The target was a bacterial serine-tRNA synthetase type 1 N-terminal domain-containing protein.

Target sequence: MGLLQRLKDDLRTGIATLRLGTVHAAGRALEETELLRMRLEARKLDQQLSDLYKDIGERAVDMKERGETAEHILHDPEVGRLVREVQALKESRKKLEAEMDEIRNEQ

Starting minibinder sequence: SRVIDAIREAAEAILEEAERSDDLARLVRLLRLLNELFYLVEEERDEVERKGGDEEEEEEIDELEDTLIEYMEEVHKRVKRALA

Predicted complex (target, then binder):
């Protein structure tokens, strides 16, 4: 059974059958939608973190190639700013994962 | 890809049906179908990555996921209105 056939079968049979507690079924669908939104948000946060790590590495390599000491690289104001952004995003990512786990455990 | 095109066409049809419906049970089923389509896109992402897909294929998948979330949010609003 392929994807298109499965979708066609669902559409052709048409009517979502009311189960006991239609409001309960609606609640589960709304929660699943929220989880999927959070998964996409988490992926976007992970992409942003990856970009920041890359920016830090590129700047450190550039500074080293220009002859900067390790001390100057570690105390570079831009490196410091990027590290603070990483820390903030990691905290946001942690909160988001906790929210998703809370929703999954209530099901 | 043909799988991505098929999913996009199905999502568009689901949204069109949801826009013509105010029945709670039908809207919930349509929302669940959109949820299923998102999972199918994730399966296709895994397959594209396994084949060593290029940046263009990954962008196509990213765009479809963003579209699916937008459609889910629209149907989500309609479900909430039907519950009120």
């Amino acid at each position: 059974m392929g994807l298109l056939q499965r979708l066609k079968d669902d559409l052709r049979t048409g009517i979502a059958t009311l189960r006991l507690g239609t409001v309960h079924a609606a609640g589960r669908a709304l929660e699943e939608t929220e989880l999927l939104r959070m998964r996409l948000e988490a992926r976007k946060l992970d992409q942003q973190l990856s970009d920041l790590y890359k920016d830090i590495g590129e700047r450190a390599v550039d500074m080293k190639e220009r002859g900067e000491t390790a001390e100057h690289i570690l105390h570079d104001p831009e490196v410091g700013r990027l590290v603070r952004e990483v820390q903030a995003l990691k905290e946001s990512r942690k909160k988001l994962e906790a929210e998703m786990d809370e929703i999954r455990n209530e099901q | 890809s043909r799988v991505i095109d098929a999913i996009r066409e199905a999502a568009e049809a689901i949204l069109e049906e949801a826009e013509r419906s105010d029945d709670l049970a039908r809207l919930v089923r349509l929302l669940r179908l959109l949820n299923e389509l998102f999972y199918l896109v994730e399966e296709e992402r895994d397959e594209v990555e396994r084949k060593g897909g290029d940046e263009e294929e990954e962008e196509e998948i990213d765009e479809l996921e963003d579209t699916l979330i937008e459609y889910m949010e629209e149907v989500h609003k309609r479900v909430k209105r039907a519950l009120a």

Every structure and binding effect described here is a computational prediction, not a measurement.

The first mutant's sequence, containing binder substitutions I7M, L24H, L31K and Y39E, was predicted to bind the target more loosely than the starting design. It lengthened a hydrophobic side chain in helix 1 and put polar or charged residues in place of two leucines and a tyrosine in helix 2. Neither design had a reliable placement on the target, so contacts could not explain the difference. The starting design remained the incumbent, the best design so far.

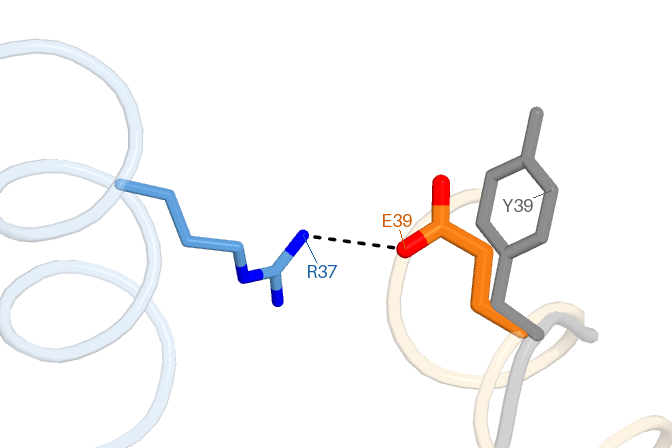
Binder substitution Y39E near target R37, with the old side chain in gray, the new one in orange and target residues in blue. These views use one predicted model apiece and draw its polar contacts as dashes; the description keeps to bonds found in a majority of the models.

Per the model, A25V, V28M, Y39M and E65Y together probably lowered affinity. They enlarged two small side chains in helix 2, removed an aromatic ring there, and replaced an acid with a ring in helix 3. The added hydrophobic surface brought no dependable binding mode, and the set was dropped.

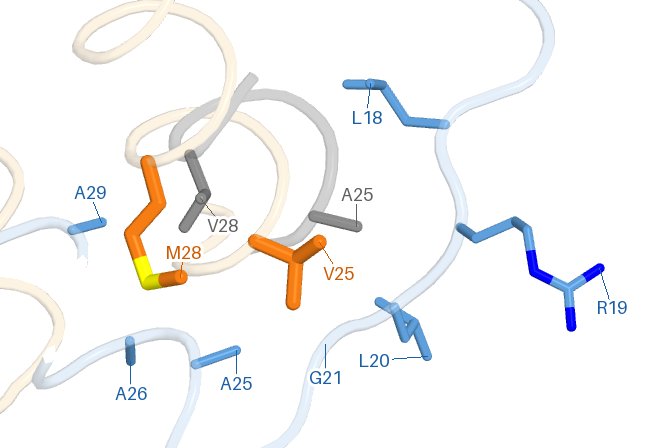
Binder V28M and A25V with target L18, G21, A25, A26 and A29.

Versus the incumbent, the A25I, L37F, E42D, K80P variant was predicted to be the weaker binder. Proline lacks the backbone NH that a helix needs and may have disturbed the end of helix 3. With three accompanying changes in helix 2 and no trustworthy contacts, the cause stayed open.

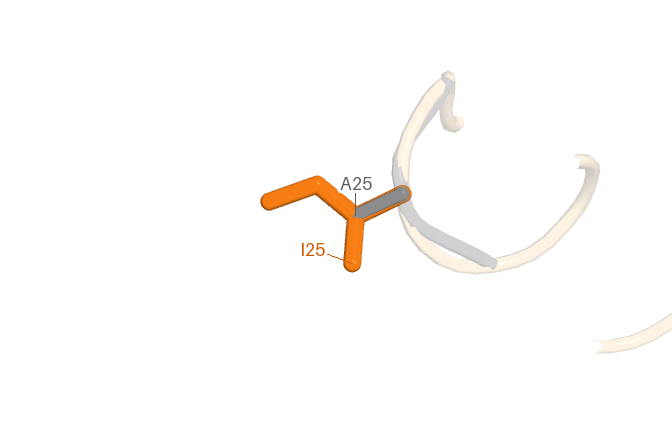
Binder A25I, with no target residue close enough to draw.

The sequence containing I7V, N35E, E73Q and L83Y was expected to bind more loosely. It shortened a side chain in helix 1, added a negative charge to helix 2, removed one from helix 3 and placed a ring near the C-terminus. Its position on the target remained uncertain.

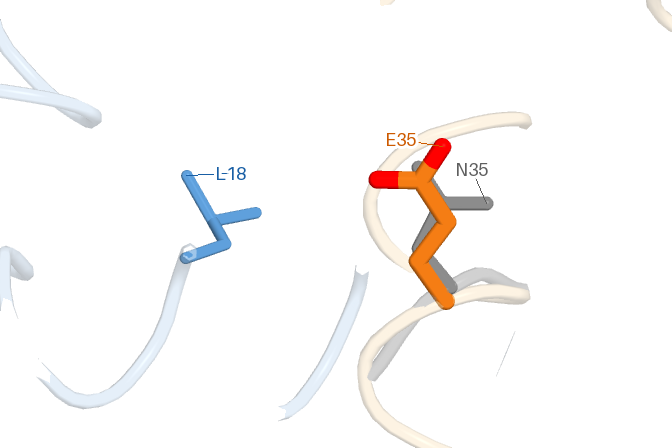
Binder N35E near target L18.

In the model, L33I, N35S, E73D and K80R probably reduced affinity. Each kept the chemical class of its side chain, although those at binder positions 35 and 73 lost some reach. Again there were no reliable contacts to interpret.

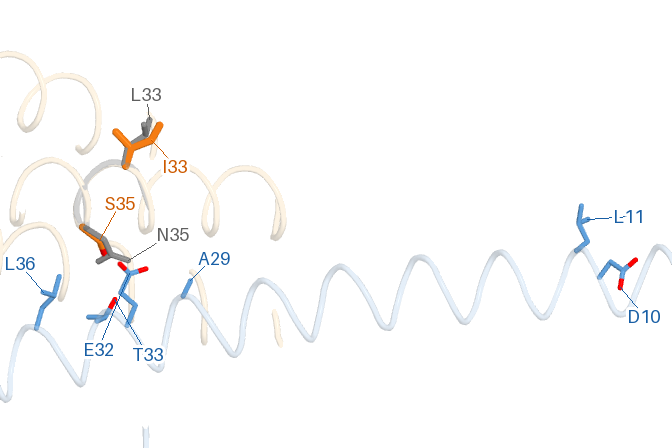
Binder N35S and L33I with target A29, E32, T33 and L36.

Against the incumbent, the L40M, D66E, I69R, K80E variant was modelled as the weaker binder. Its most drastic changes were in helix 3, where a hydrophobic residue became charged and a positive charge became negative. No settled pose emerged to show whether either mattered.

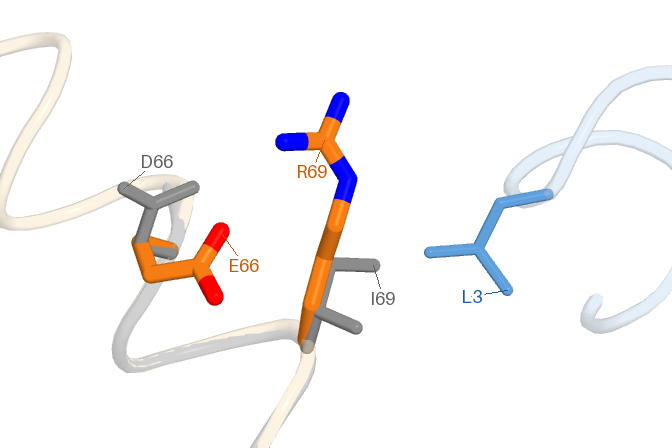
Binder I69R and D66E near target L3.

The sequence containing only E17Q was predicted to bind about as tightly as the incumbent. Neutralizing this helix 1 acid preserved its shape and left the docking unresolved. It was not kept.

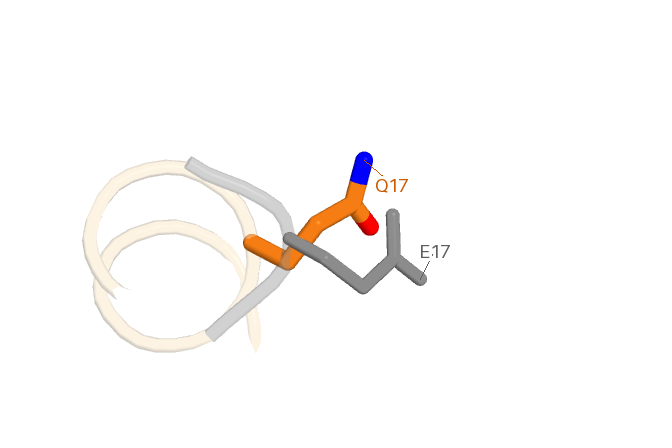
Binder E17Q, with no target residue within drawing range.

According to the model, V28W, R29I, Y39W and I69L probably lowered affinity. Helix 2 gained two tryptophans and lost a positive charge, while helix 3 exchanged isoleucine for its isomer. Large rings can bury a lot of surface where there is room, but no convincing fit appeared.

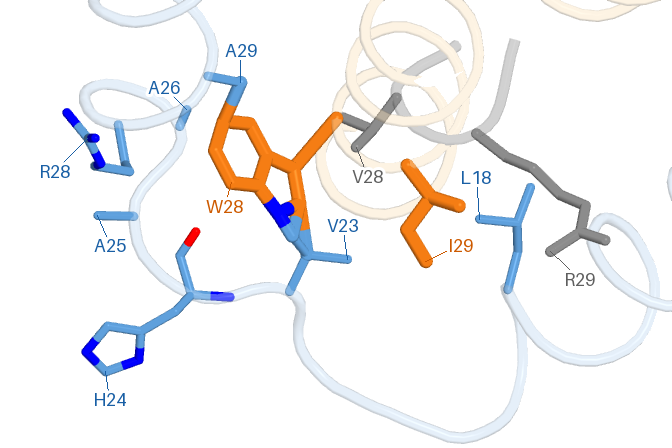
Binder V28W and R29I with target L18, H24, A25, R28 and A29.

Compared with the incumbent, the N35H, M72Y, H76F, V79I variant was computed to be the weaker binder. All four side chains grew, three of them in helix 3, and binder positions 35 and 76 changed in their ability to hydrogen-bond. The placement was too uncertain to single out a cause.

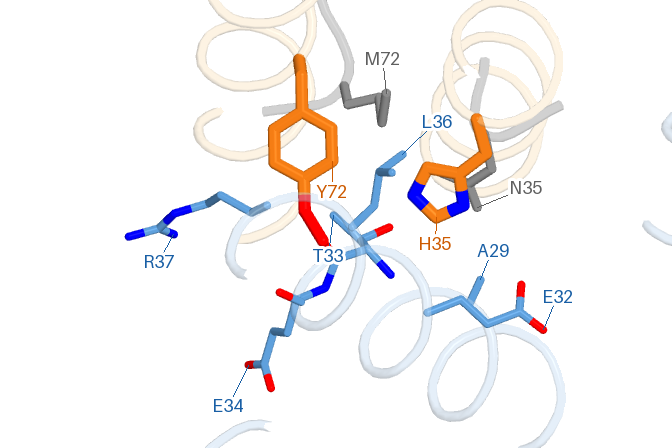
Binder N35H and M72Y with target A29, E32, T33, L36 and R37.

The sequence containing R26Y, R32W, K80Y and L83K was predicted to bind more loosely. Three basic residues became aromatic, and a leucine near the end of helix 3 became basic. This also failed to give a well-defined complex.

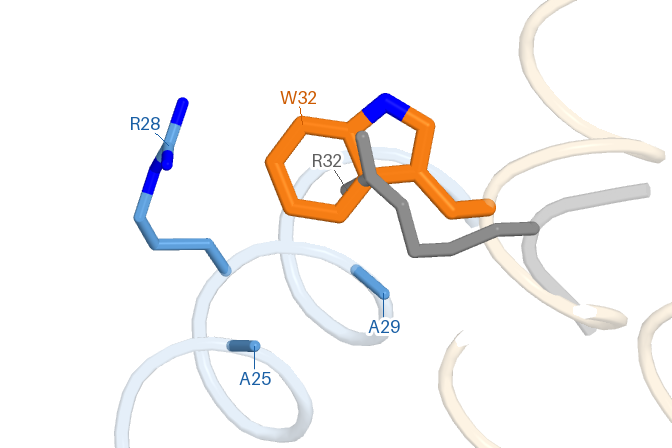
Binder R32W with target A25, R28 and A29.

Per the model, L31N alone probably decreased affinity. Asparagine is more polar than leucine and less favorable in a helix, so it may have cost helix 2 some packing surface or stability. No dependable contacts were available to check this, and the starting design stayed the incumbent.

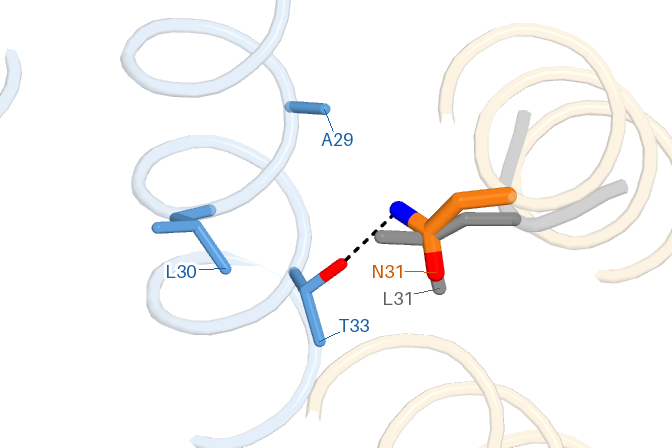
Binder L31N with target A29, L30 and T33.

Versus the incumbent, the E65L, I69M, M72L, K80R variant was predicted to be by far the stronger binder. The binder now had a confident placement, with all four of these helix 3 residues against a helix of the target. Binder L65 packed against target L40, binder M69 against target L36, R37 and L40, binder L72 against target T33, and binder R80 against target L30.

Removing an acid beside a target leucine, and offering a flexible methionine to the neighboring patch, plausibly suited this largely nonpolar surface. No substitution was isolated, however, and K80R had already appeared in an unsuccessful set. All four were carried forward in the new incumbent.

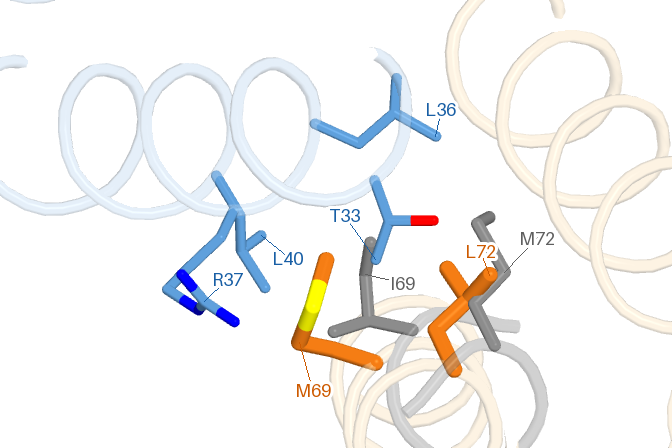
Binder I69M and M72L with target T33, L36, R37 and L40.

The sequence containing the further substitution R32I was predicted to bind more tightly. In helix 2, both the old arginine and the new isoleucine only grazed target A29, so the contacts did not account for the gain. A compact, uncharged side chain may sit more comfortably at this edge of the interface. The mutant became the incumbent.

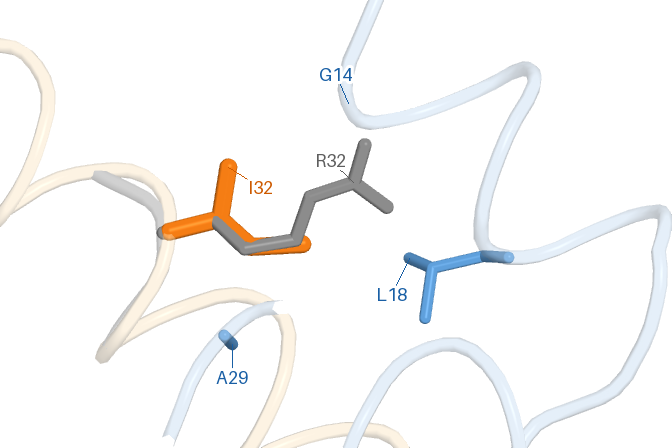
Binder R32I with target G14, L18 and A29.

In the model, N35R, R45Q, L72K and E73M probably lowered affinity sharply. Binder N35 had hydrogen-bonded to target T33 and the backbone of target A29 while packing against target E32 and L36. Arginine kept only target E32, with which it formed a salt bridge. Binder M73 still lay against target R37 but lacked the glutamate's salt bridge, and binder L31 lost its packing on target L30.

There were new contacts too. Binder Q45 hydrogen-bonded to target R43, which the arginine had only brushed. Binder K72 added a hydrogen bond to target T33 and packing on target L36, and binder L37 reached target L7. These apparently did not offset the lost interactions or the cost of a charge at position 72, though the effects could not be separated. The set was discarded.

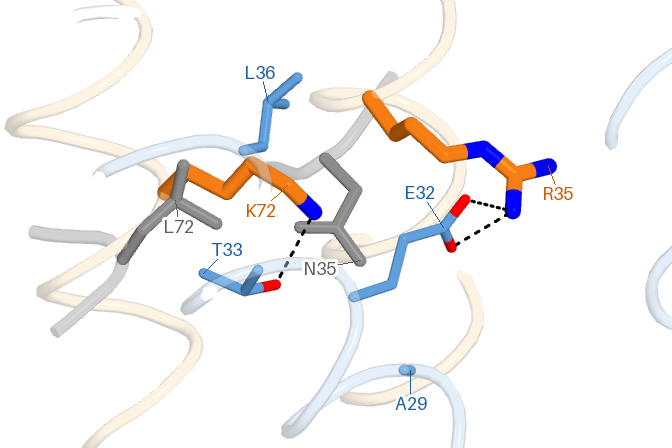
Binder N35R and L72K with target A29, E32, T33 and L36.

Relative to the incumbent, the V28T variant was predicted to be about an equally good binder. Threonine has nearly the shape of valine and kept the packing of helix 2 against target A25 and A26, suggesting that this spot tolerates a hydroxyl. Binder H76 gained a hydrogen bond to target E34 without evident benefit. Valine was retained.

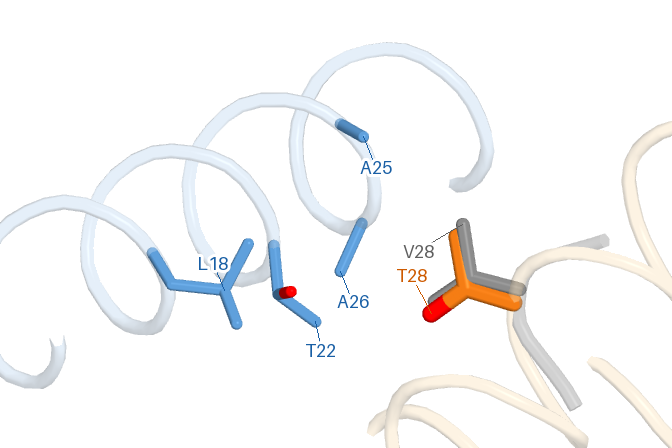
Binder V28T with target L18, T22, A25 and A26.

The sequence containing L83M was expected to bind with essentially unchanged tightness. At the end of helix 3, leucine had packed against target V23 and A26, whereas methionine met only target A26. The V23 contact therefore seemed dispensable, but leucine stayed.

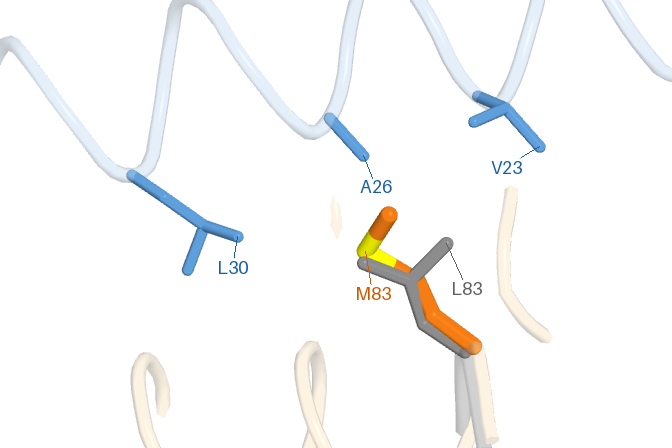
Binder L83M with target V23, A26 and L30.

Per the model, L72Y probably lowered affinity by a large margin. Leucine had rested against target T33, and with tyrosine the binder no longer docked reliably. A long, rigid ring likely did not fit in the middle of the interface. The earlier mutants with tyrosine or lysine here had also fared poorly, although alongside other changes. L72 was kept.

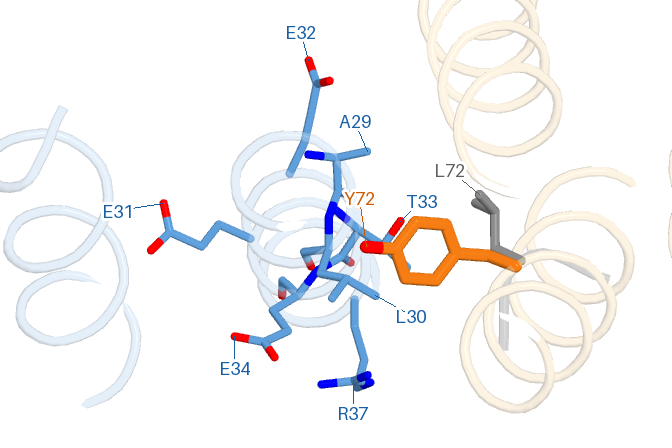
Binder L72Y with target A29, L30, T33, E34 and R37.

Versus the incumbent, the L24Y, R29D, L31Q, F38L variant was modelled as much the weaker binder, and it too had no dependable placement. Three of these helix 2 positions had supplied packing: binder L24 against target T22, binder L31 against target A29 and L30, and binder F38 against target L36 and L40. Binder R29 had made no consistent contact. Disturbing three packing sites at once probably caused the loss. A polar residue at position 31 fitted the earlier L31N result, but its share here was unknown.

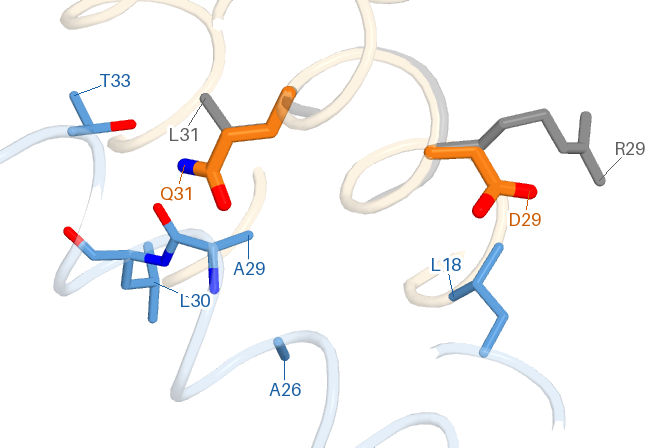
Binder L31Q and R29D with target L18, A26, A29, L30 and T33.

The best design overall carried R32I, E65L, I69M, M72L and K80R. It had a confidently modelled interface and was predicted to bind far better than the starting design.

Final sequence: SRVIDAIREAAEAILEEAERSDDLARLVRLLILLNELFYLVEEERDEVERKGGDEEEEEEIDELLDTLMEYLEEVHKRVRRALA

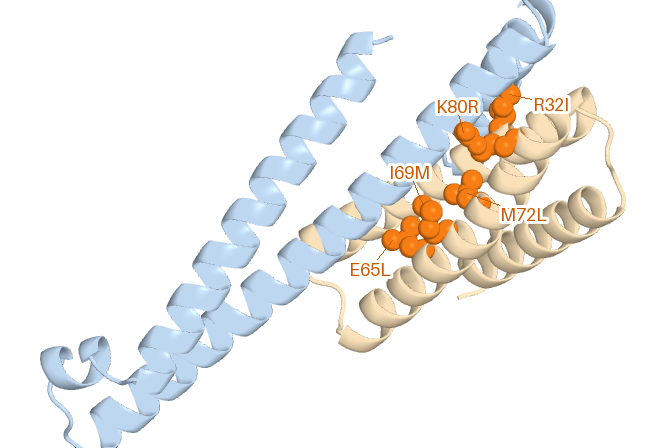
The final complex, with the target in pale blue, the binder in pale orange and the side chains that differ from the start as orange spheres.

The predictions favored a binder that laid helices 2 and 3 along the target's helical surface from T22 to K44. Nonpolar side chains carried the middle: binder L31 and V79 on target L30, binder L72 on target T33, and binder F38 and M69 on target L36 and L40. Binder R80 also packed on target L30. Isoleucine was preferred to arginine at binder position 32 despite scant contact. L65 came with the successful set, but its contact with target L40 was not seen in the final interface. Toward one end, binder L24, V28 and L83 covered target T22, V23, A25 and A26, with threonine tolerated at 28 and methionine at 83.

Polar contacts completed the fit, though none was tested alone in the docked design. Binder N35 hydrogen-bonded to target T33 and the A29 backbone, binder Y39 to target E32, and binder H76 to the backbone of target L30. Acids paired with the target's basic residues: binder E42 with R39 and R43, binder D46 with R43, binder D66 with K44, and binder E73 with R37. The predictions argued most directly against tyrosine at binder position 72 and a polar residue at 31. On the weaker evidence of combined substitutions, they also disfavored a charge at 72, replacing N35 or E73, and altering several packing residues of helix 2 together.